The target was a nucleotidyltransferase domain-containing protein from Desulfobulbus sp.

Target sequence: MNDRLLSASGLNVVALDLLRETLAATPMLRRAWLFGSRAKGTARSNSDIDIAVEGLTQSLAVESLRDRLNELPLPYVVDVQSLENIKNAKLSEHISRCGLLLFEGKRDLRDTAV

Starting minibinder sequence: SRRERLRRGIRLLRRALRRYRRFRNRKRVEYRRYSSAPPPTPQSRDDAEEALGKVERTGANIEEVEAELAELERLL

Backbone model:
Amino acid sequence: MNDRLLSASGLNVVALDLLRETLAATPMLRRAWLFGSRAKGTARSNSDIDIAVEGLTQSLAVESLRDRLNELPLPYVVDVQSLENIKNAKLSEHISRCGLLLFEGKRDLRDTAV
Amino acid sequence: SRRERLRRGIRLLRRALRRYRRFRNRKRVEYRRYSSAPPPTPQSRDDAEEALGKVERTGANIEEVEAELAELERLL
Repeated sequence: MNDRLLSASGLNVVALDLLRETLAATPMLRRAWLFGSRAKGTARSNSDIDIAVEGLTQSLAVESLRDRLNELPLPYVVDVQSLENIKNAKLSEHISRCGLLLFEGKRDLRDTAV
Repeated sequence: SRRERLRRGIRLLRRALRRYRRFRNRKRVEYRRYSSAPPPTPQSRDDAEEALGKVERTGANIEEVEAELAELERLL
């Protein structure tokens, strides 16, 4: 189930579960993609965890998520980028081509018809 | 209250700046290490390019957060 993420990223199941629990607890977050060296399979043991998120556009929300991810009991620095706010075309292209889906939220079914 | 929300935002952004500055410094060191590694390899070139990209990206993030922090501080 997580075999491709495990083999390419160099992250074990415990690390992936902690990341996903934090992402799942984040309001409005639709998707999160692993990118950078851990998505390309070229990571060193101490490489950062690079995450691109879809659904968070406000700066304080992105910084709040980054803060919570970096407080996890993991020996990694977590870098977070908002997909909607990325202006660098090379970075956006890399994530589109090489990104590994880390988290996908369920659609908010609490958006009820009135 | 409004002041409490401002203080929380200010603390968050100050913490973010400390993390960004520390991260950028680490990536600067990594860039120098990887770009001067003997012998150069395709891996060391890729690692250097990635580190440099993070230096530049983080520099832009610092500027944006500094501007936001200054705005919140004026409102307090």

All structures and binding outcomes described here came from computational prediction rather than measurement.

## Round 1: E4A, L12V, Y20N and D47E

Four binder residues were replaced together. In helix 1, E4 had no lasting contact, L12 lay against target E63, S64 and D67, and Y20 packed and hydrogen-bonded with target E63 and R66. In helix 2, D47 formed a salt bridge with target R44. Given these replacements, the variant was expected to surpass the starting sequence in binding, and it became the working design.

V12 now rested on target L60, N20 hydrogen-bonded to target E63, E47 kept the salt bridge, and A4 remained free. Smaller side chains at 12 and 20 may have let helix 1 settle better, although no replacement could be credited alone.

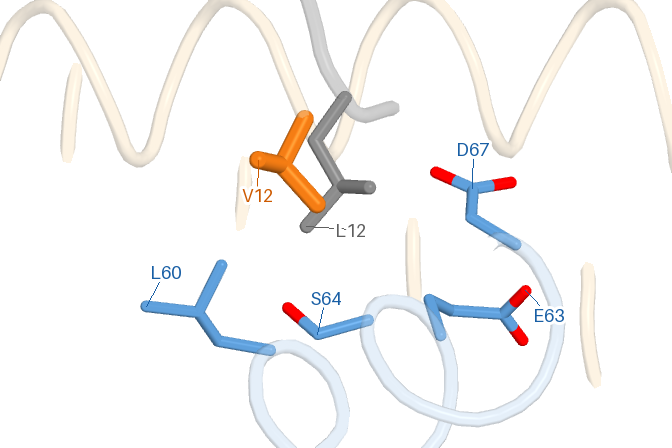
Binder L12V near target L60, E63, S64 and D67, with the old side chain in gray, the new in orange and target residues in blue. These views use one predicted model apiece and draw its polar contacts as dashes; the text goes by what most predictions agree on, which may be fewer bonds.

## Round 2: G9A

Alanine replaced G9, which grazed target L60 from helix 1. The sequence containing G9A was predicted to bind about as tightly as the working design and was not kept. A9 packed against that leucine and binder V12 reached target S64, but the added contact brought no evident benefit.

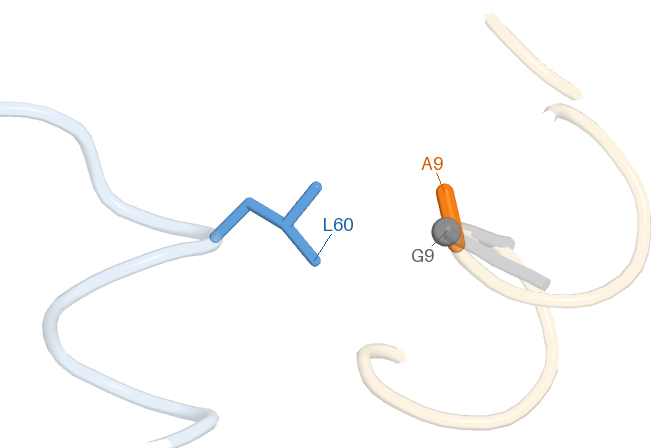
Binder G9A beside target L60.

## Round 3: A16R, K54G and N61H

Binder A16 sat against target E63, K54 formed salt bridges with target D48 and D50, and N61 lightly touched target R66, V80 and Q81. The variant replacing all three was modelled as a far weaker binder than the working design and was discarded. It could not be placed on the target with confidence. Crowding at 16 and the loss of positive charge at 54 were both plausible causes.

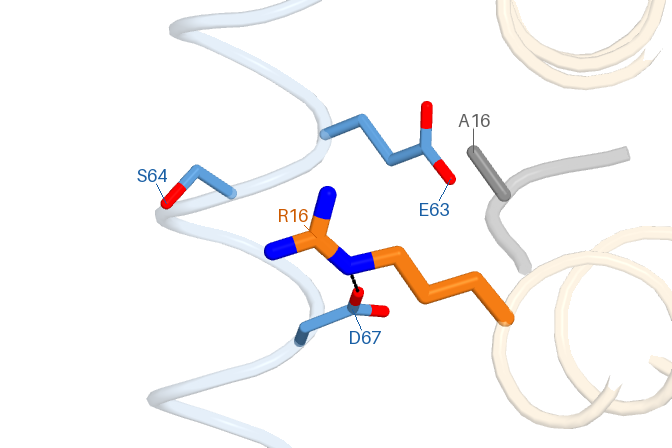
Binder A16R with target E63, S64 and D67.

## Round 4: K54D

This replacement reversed the charge of the helix 2 lysine that paired with target D48 and D50. Predicted binding deteriorated sharply, and K54 was retained. No reliable bound arrangement emerged. A carboxylate facing two aspartates probably turned attraction into repulsion, and a need for positive charge here would also fit round 3.

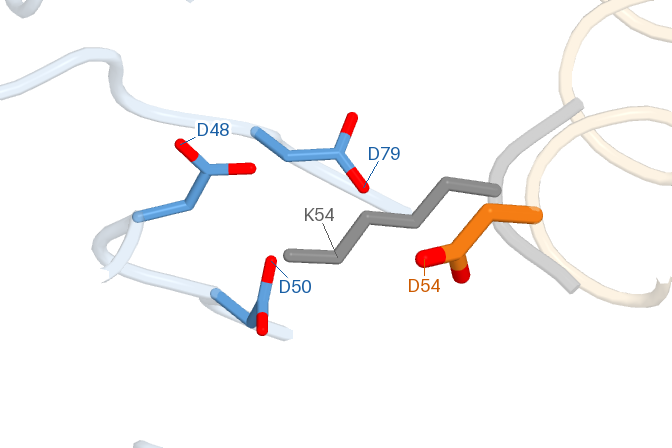
Binder K54D with target D48, D50 and D79.

## Round 5: Q43E, R45P and E64A

In binder helix 2, Q43 brushed target R44, R45 had no persistent partner, and E64 brushed target S59 and N85. Given the three replacements, the variant was expected roughly to equal the working design, which stayed in place. E43 and A64 made only marginal contacts and P45 no steady one, while binder L13 gained packing on target S59. These peripheral positions appeared tolerant of change.

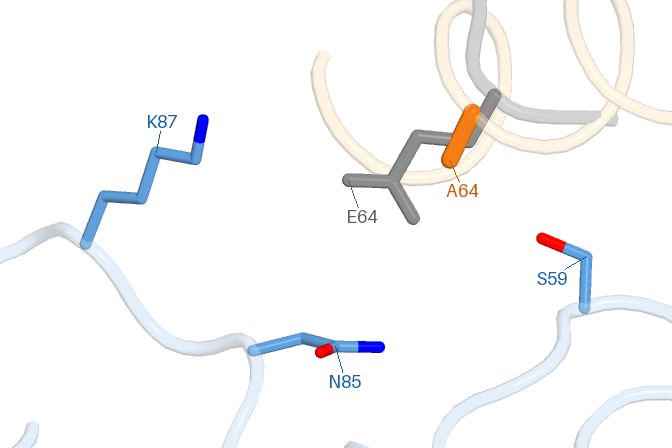
Binder E64A with target S59, N85 and K87.

## Round 6: N61D

Aspartate replaced N61, the helix 2 residue in loose contact with target R66, V80 and Q81. The sequence containing N61D was predicted to bind more tightly and became the working design.

D61 formed a salt bridge with target R66 and a hydrogen bond with target Q81, while binder R19 gained a salt bridge with target E63. Because asparagine and aspartate are nearly the same size, the gain probably came from charge, with attraction to the arginine outweighing repulsion from nearby target E63 and D79.

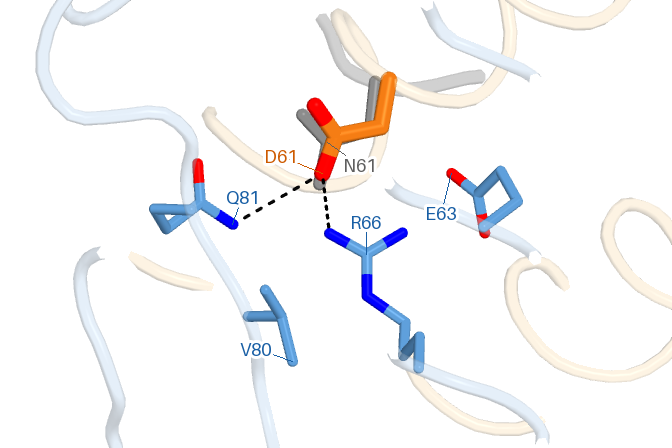
Binder N61D with target E63, R66, V80 and Q81.

## Round 7: E71R

Binder E71, late in helix 2, had no stable contact with the target. The E71R variant was computed to be neither stronger nor weaker than the working design and was set aside. Arginine found no partner either, which likely explained why the charge reversal mattered so little.

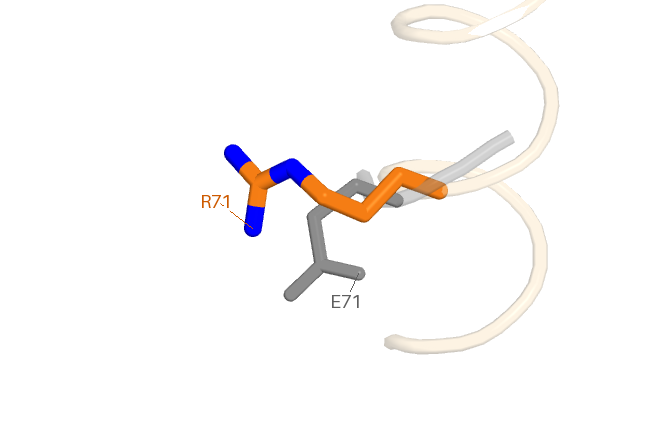
Binder E71R, with no target residue near enough to be drawn.

## Round 8: G9A, L13Y, A16G and R19E

All four replacements lay in binder helix 1. G9 grazed target L60, L13 packed against it, and A16 rested on target E63. R19 lay along target R66 and D67 and formed salt bridges with target E63 and D67. Modelled binding deteriorated greatly, and the variant was dropped.

A9 and Y13 both packed on target L60, with Y13 also bonding to its backbone and reaching target S59. G16 retained little contact, and E19 had no steady partner. An acid facing two target acids may have been costly, but the bulk of tyrosine could also have contributed.

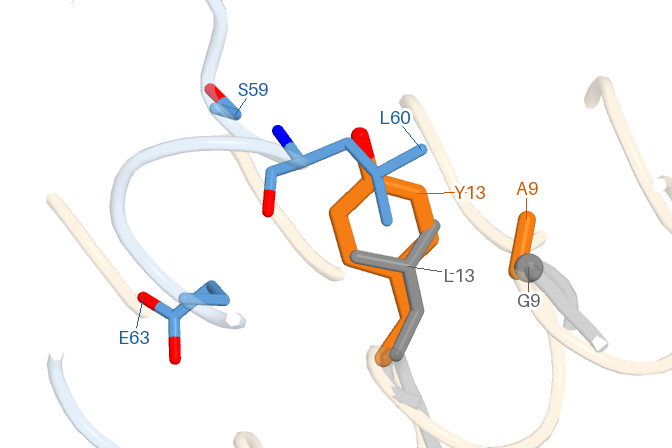
Binder L13Y and G9A with target S59, L60 and E63.

## Round 9: N20H, F23Y, Y34F and D61Q

Before replacement, binder N20 and Y34 hydrogen-bonded to target E63 and R44 respectively, F23 lay on target V77 and D79, and D61 engaged target R66 and Q81. Given these changes, the variant was expected to fall short of the working design and was not adopted.

H20 kept its hydrogen bond and added packing, Y23 bonded to target D48, and F34 lost contact. Q61 hydrogen-bonded to target Q81 and the V80 backbone but could not form the salt bridge. In light of round 6, that loss was a likely contributor.

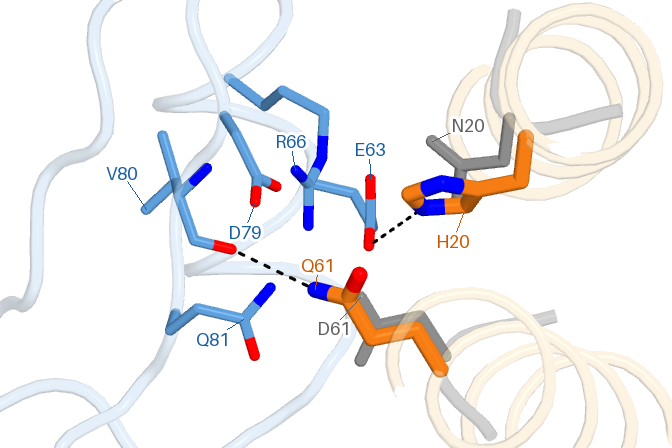
Binder D61Q and N20H with target E63, R66, D79, V80 and Q81.

## Round 10: R19D, Y34Q and E47Y

Binder R19 paired with target E63 and D67, while Y34 and E47 both engaged target R44. The sequence containing the three replacements was predicted to bind with essentially unchanged tightness and was not carried forward.

D19 sat near the like charge of target D67, and Q34 only brushed target R44. Y47 packed on that arginine and bonded to the backbone of target T42. New salt bridges, from binder E30 to target R44 and binder R57 to target D50, may have offset the losses. An acid at 19 was thus tolerable in this setting, which cautioned against blaming round 8 on R19E alone.

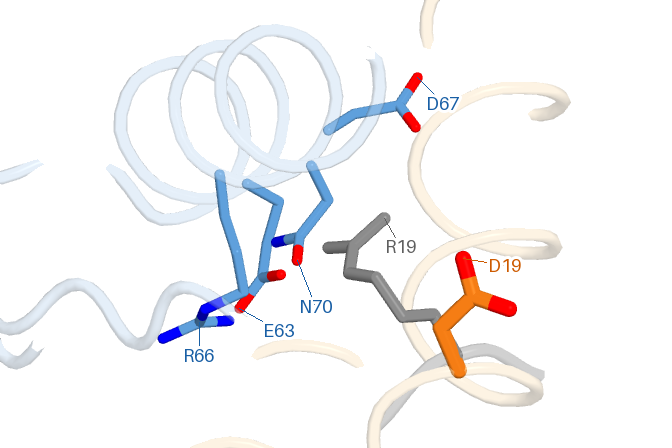
Binder R19D with target E63, R66, D67 and N70.

## Round 11: A16R

Here arginine alone replaced A16, the small helix 1 residue resting on target E63. Built from the working design, this variant was modelled as much the weaker binder and was rejected. Although R16 formed a salt bridge with target D67, binder V12 and L13 both lost their packing on target L60, as did R19 on target R66. The long side chain probably wedged the helix away, costing more than the new charge pair supplied.

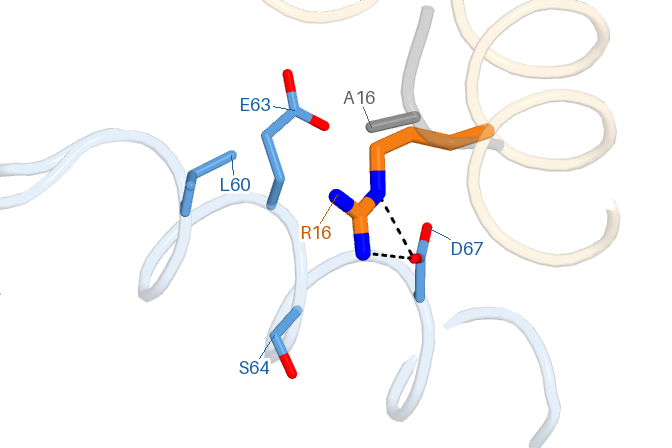
Binder A16R with target L60, E63, S64 and D67.

## Round 12: G9A, N20L, E47D and D61Q

Binder G9 skimmed target L60, N20 bonded to target E63, and E47 and D61 paired with target R44 and R66 respectively. With all four replaced, computed binding declined, and the working design stood.

A9 packed on target L60 and D47 kept its salt bridge. L20 lay against target R66 without a hydrogen bond, Q61 again made hydrogen bonds but no salt bridge, and binder R19 lost its pairing with target E63. Weaker polar interactions around target E63 and R66 offered a plausible explanation.

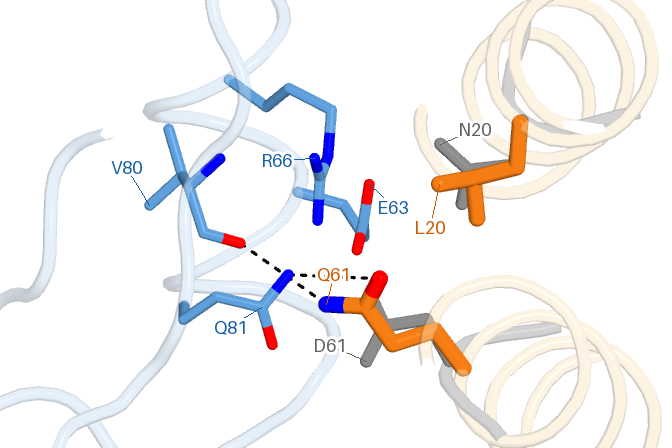
Binder D61Q and N20L with target E63, R66, V80 and Q81.

## Round 13: L13V, Y34L and R57K

Binder L13 packed on target L60, and Y34 bonded to target R44. In helix 2, R57 lay against target F35, Q81 and L91 and paired with target D79. Given these replacements, the variant was expected to fall far short of the working design and was discarded.

V13 and L34 made no lasting contact, and binder V12 also left target L60. K57 kept the salt bridge and bonded to target Q81 but no longer reached target F35 or L91. Lost packing on both helices probably contributed, even though charge was conserved.

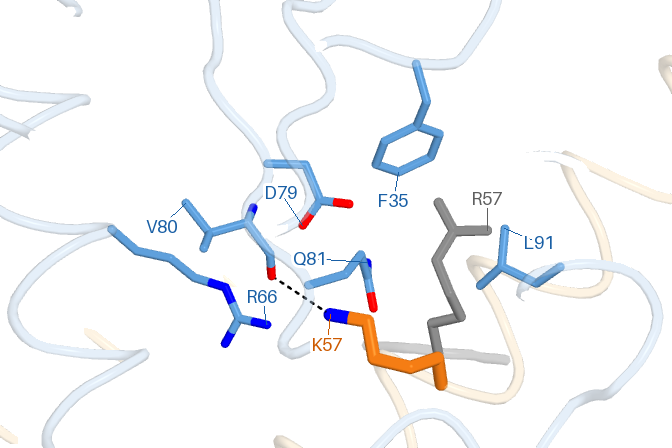
Binder R57K with target F35, D79, Q81 and L91 among the residues drawn.

## Round 14: A4E, N20Y and E47D

Three binder positions reverted to their starting residues. A4 had no regular partner, N20 bonded to target E63, and E47 paired with target R44. The resulting sequence was predicted to bind far more loosely and was not kept.

No dependable complex was obtained to explain the result. Tyrosine was the likeliest cause, since position 4 lay outside the interface and D47 had previously kept its salt bridge. Y20 had fitted the starting design, however, so any conflict presumably depended on binder V12 or D61.

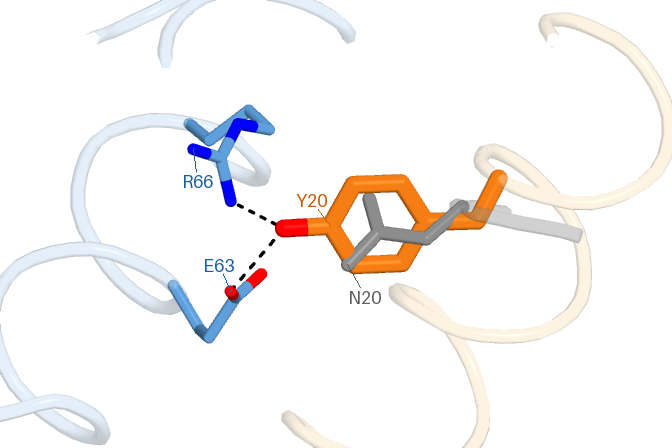
Binder N20Y with target E63 and R66.

## Round 15: L13I, R19H and D61G

Binder L13 touched target L60, R19 paired with target E63 and D67, and D61 engaged target R66 and Q81. The variant replacing them was computed to be a far weaker binder than the working design and was abandoned. Its position on the target was uncertain. Removing two charged partners may have undermined the interface, and glycine may also have destabilized helix 2.

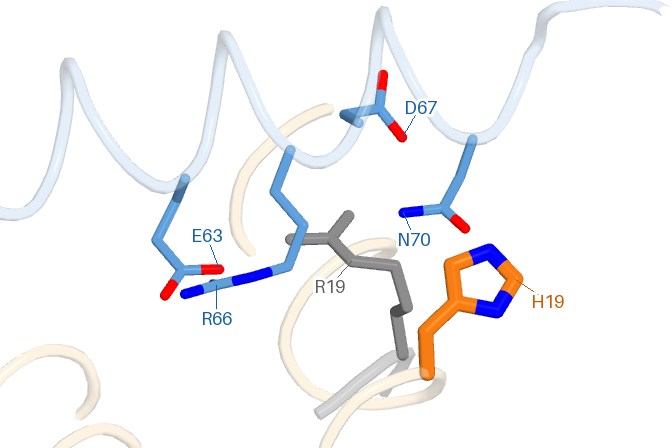
Binder R19H with target E63, R66, D67 and N70.

## Round 16: A16G, R21H and E64A

Binder A16 packed on target E63, R21 had no sustained contact, and E64 just reached target S59. With these replacements, predicted binding improved, and the variant became the working design.

The new residues themselves made little or no contact. Elsewhere, binder V12 gained packing on target E63, L13 reached target S59, and N20 added a hydrogen bond to target R66. Glycine may have let helix 1 approach more closely, the converse of arginine in round 11. It was never tested alone, however, and had also been present in the poorly performing variant of round 8.

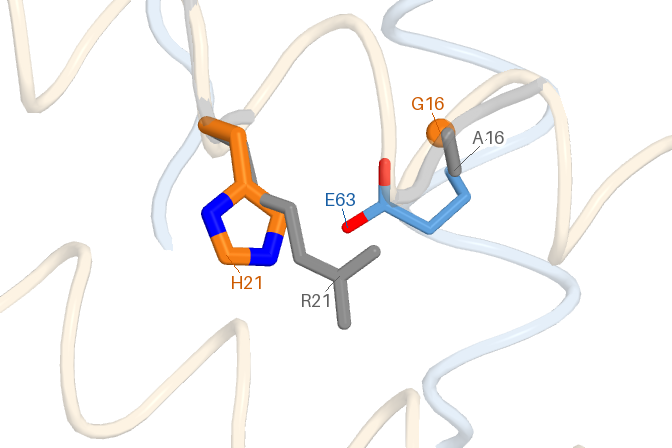
Binder A16G and R21H with target E63.

## Round 17: V12R, R15N and N20Q

In binder helix 1, V12 rested on target L60, E63 and S64, R15 packed and paired with target D67, and N20 bonded to target E63 and R66. Given the three replacements, the variant was expected to bind less well than the working design and was set aside.

R12 touched only target L60, N15 lost contact, and Q20 lay on target R66 without either hydrogen bond. Each position gave up interactions, so the decline may have been shared among them.

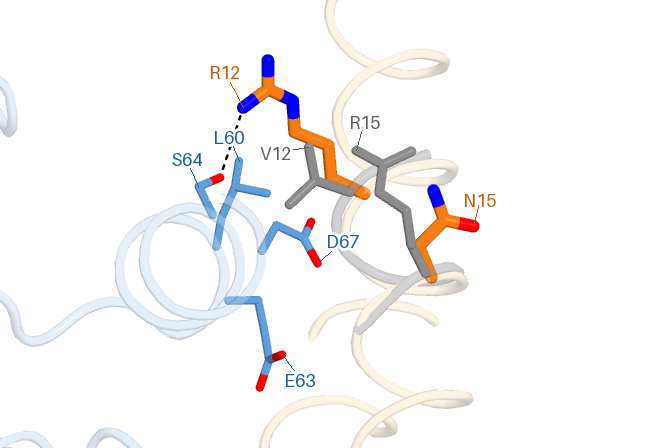
Binder V12R and R15N with target L60, E63, S64 and D67.

## Round 18: K27H

Histidine replaced K27, which formed a salt bridge from helix 1 to target D48. The sequence containing K27H was modelled as binding about equally tightly and was not adopted. H27 hydrogen-bonded to the same aspartate, and neighbouring binder R26 took over the salt bridge, probably compensating for the lysine.

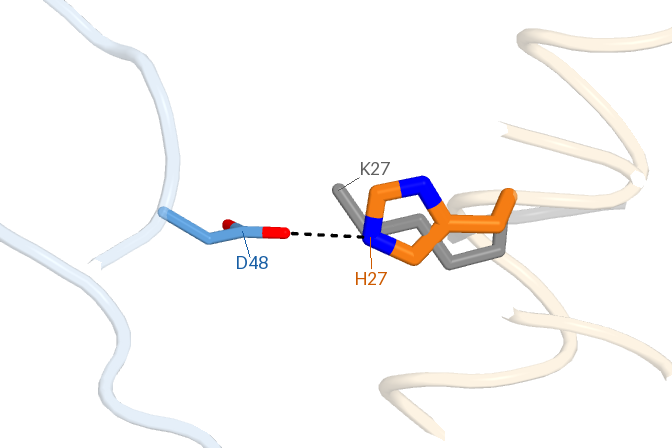
Binder K27H beside target D48.

## The final design and the target's preferences

The best design was that of round 16, which carried E4A, L12V, A16G, Y20N, R21H, D47E, N61D and E64A. It was predicted to bind far better than the starting sequence, with a confidently modelled interface.

Final sequence: SRRARLRRGIRVLRRGLRRNHRFRNRKRVEYRRYSSAPPPTPQSRDEAEEALGKVERTGADIEAVEAELAELERLL

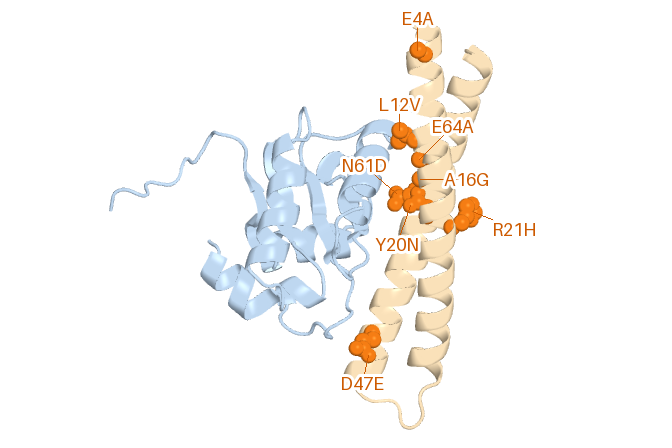
The final complex, with the target in pale blue, the binder in pale orange and side chains that differ from the start as orange spheres.

On binder helix 1, the predictions favored a close fit against the target surface from L60 to D67. This meant valine at 12 and leucine at 13 against target L60, a very small residue at 16, and asparagine at 20 to hydrogen-bond with target E63 and R66. Binder R15 and R19 supplied salt bridges to the acids of this surface, although R19 was replaceable in one combination, and F23 covered target V77.

On helix 2, single replacements gave the clearest support to lysine at 54, facing target D48 and D50, and aspartate at 61, facing target R66 and Q81. Arginine at 57, packed on target Q81 and L91, was supported only by a combined change. Binder positions 9, 27, 43, 45 and 71 tolerated the replacements tried.

The predictions argued most directly against a bulky arginine at 16 and an acid at 54. Less directly, they disfavored losing the charge at 61 or replacing L13 or N20. New contacts were of little value when they came at the expense of the close packing of helix 1.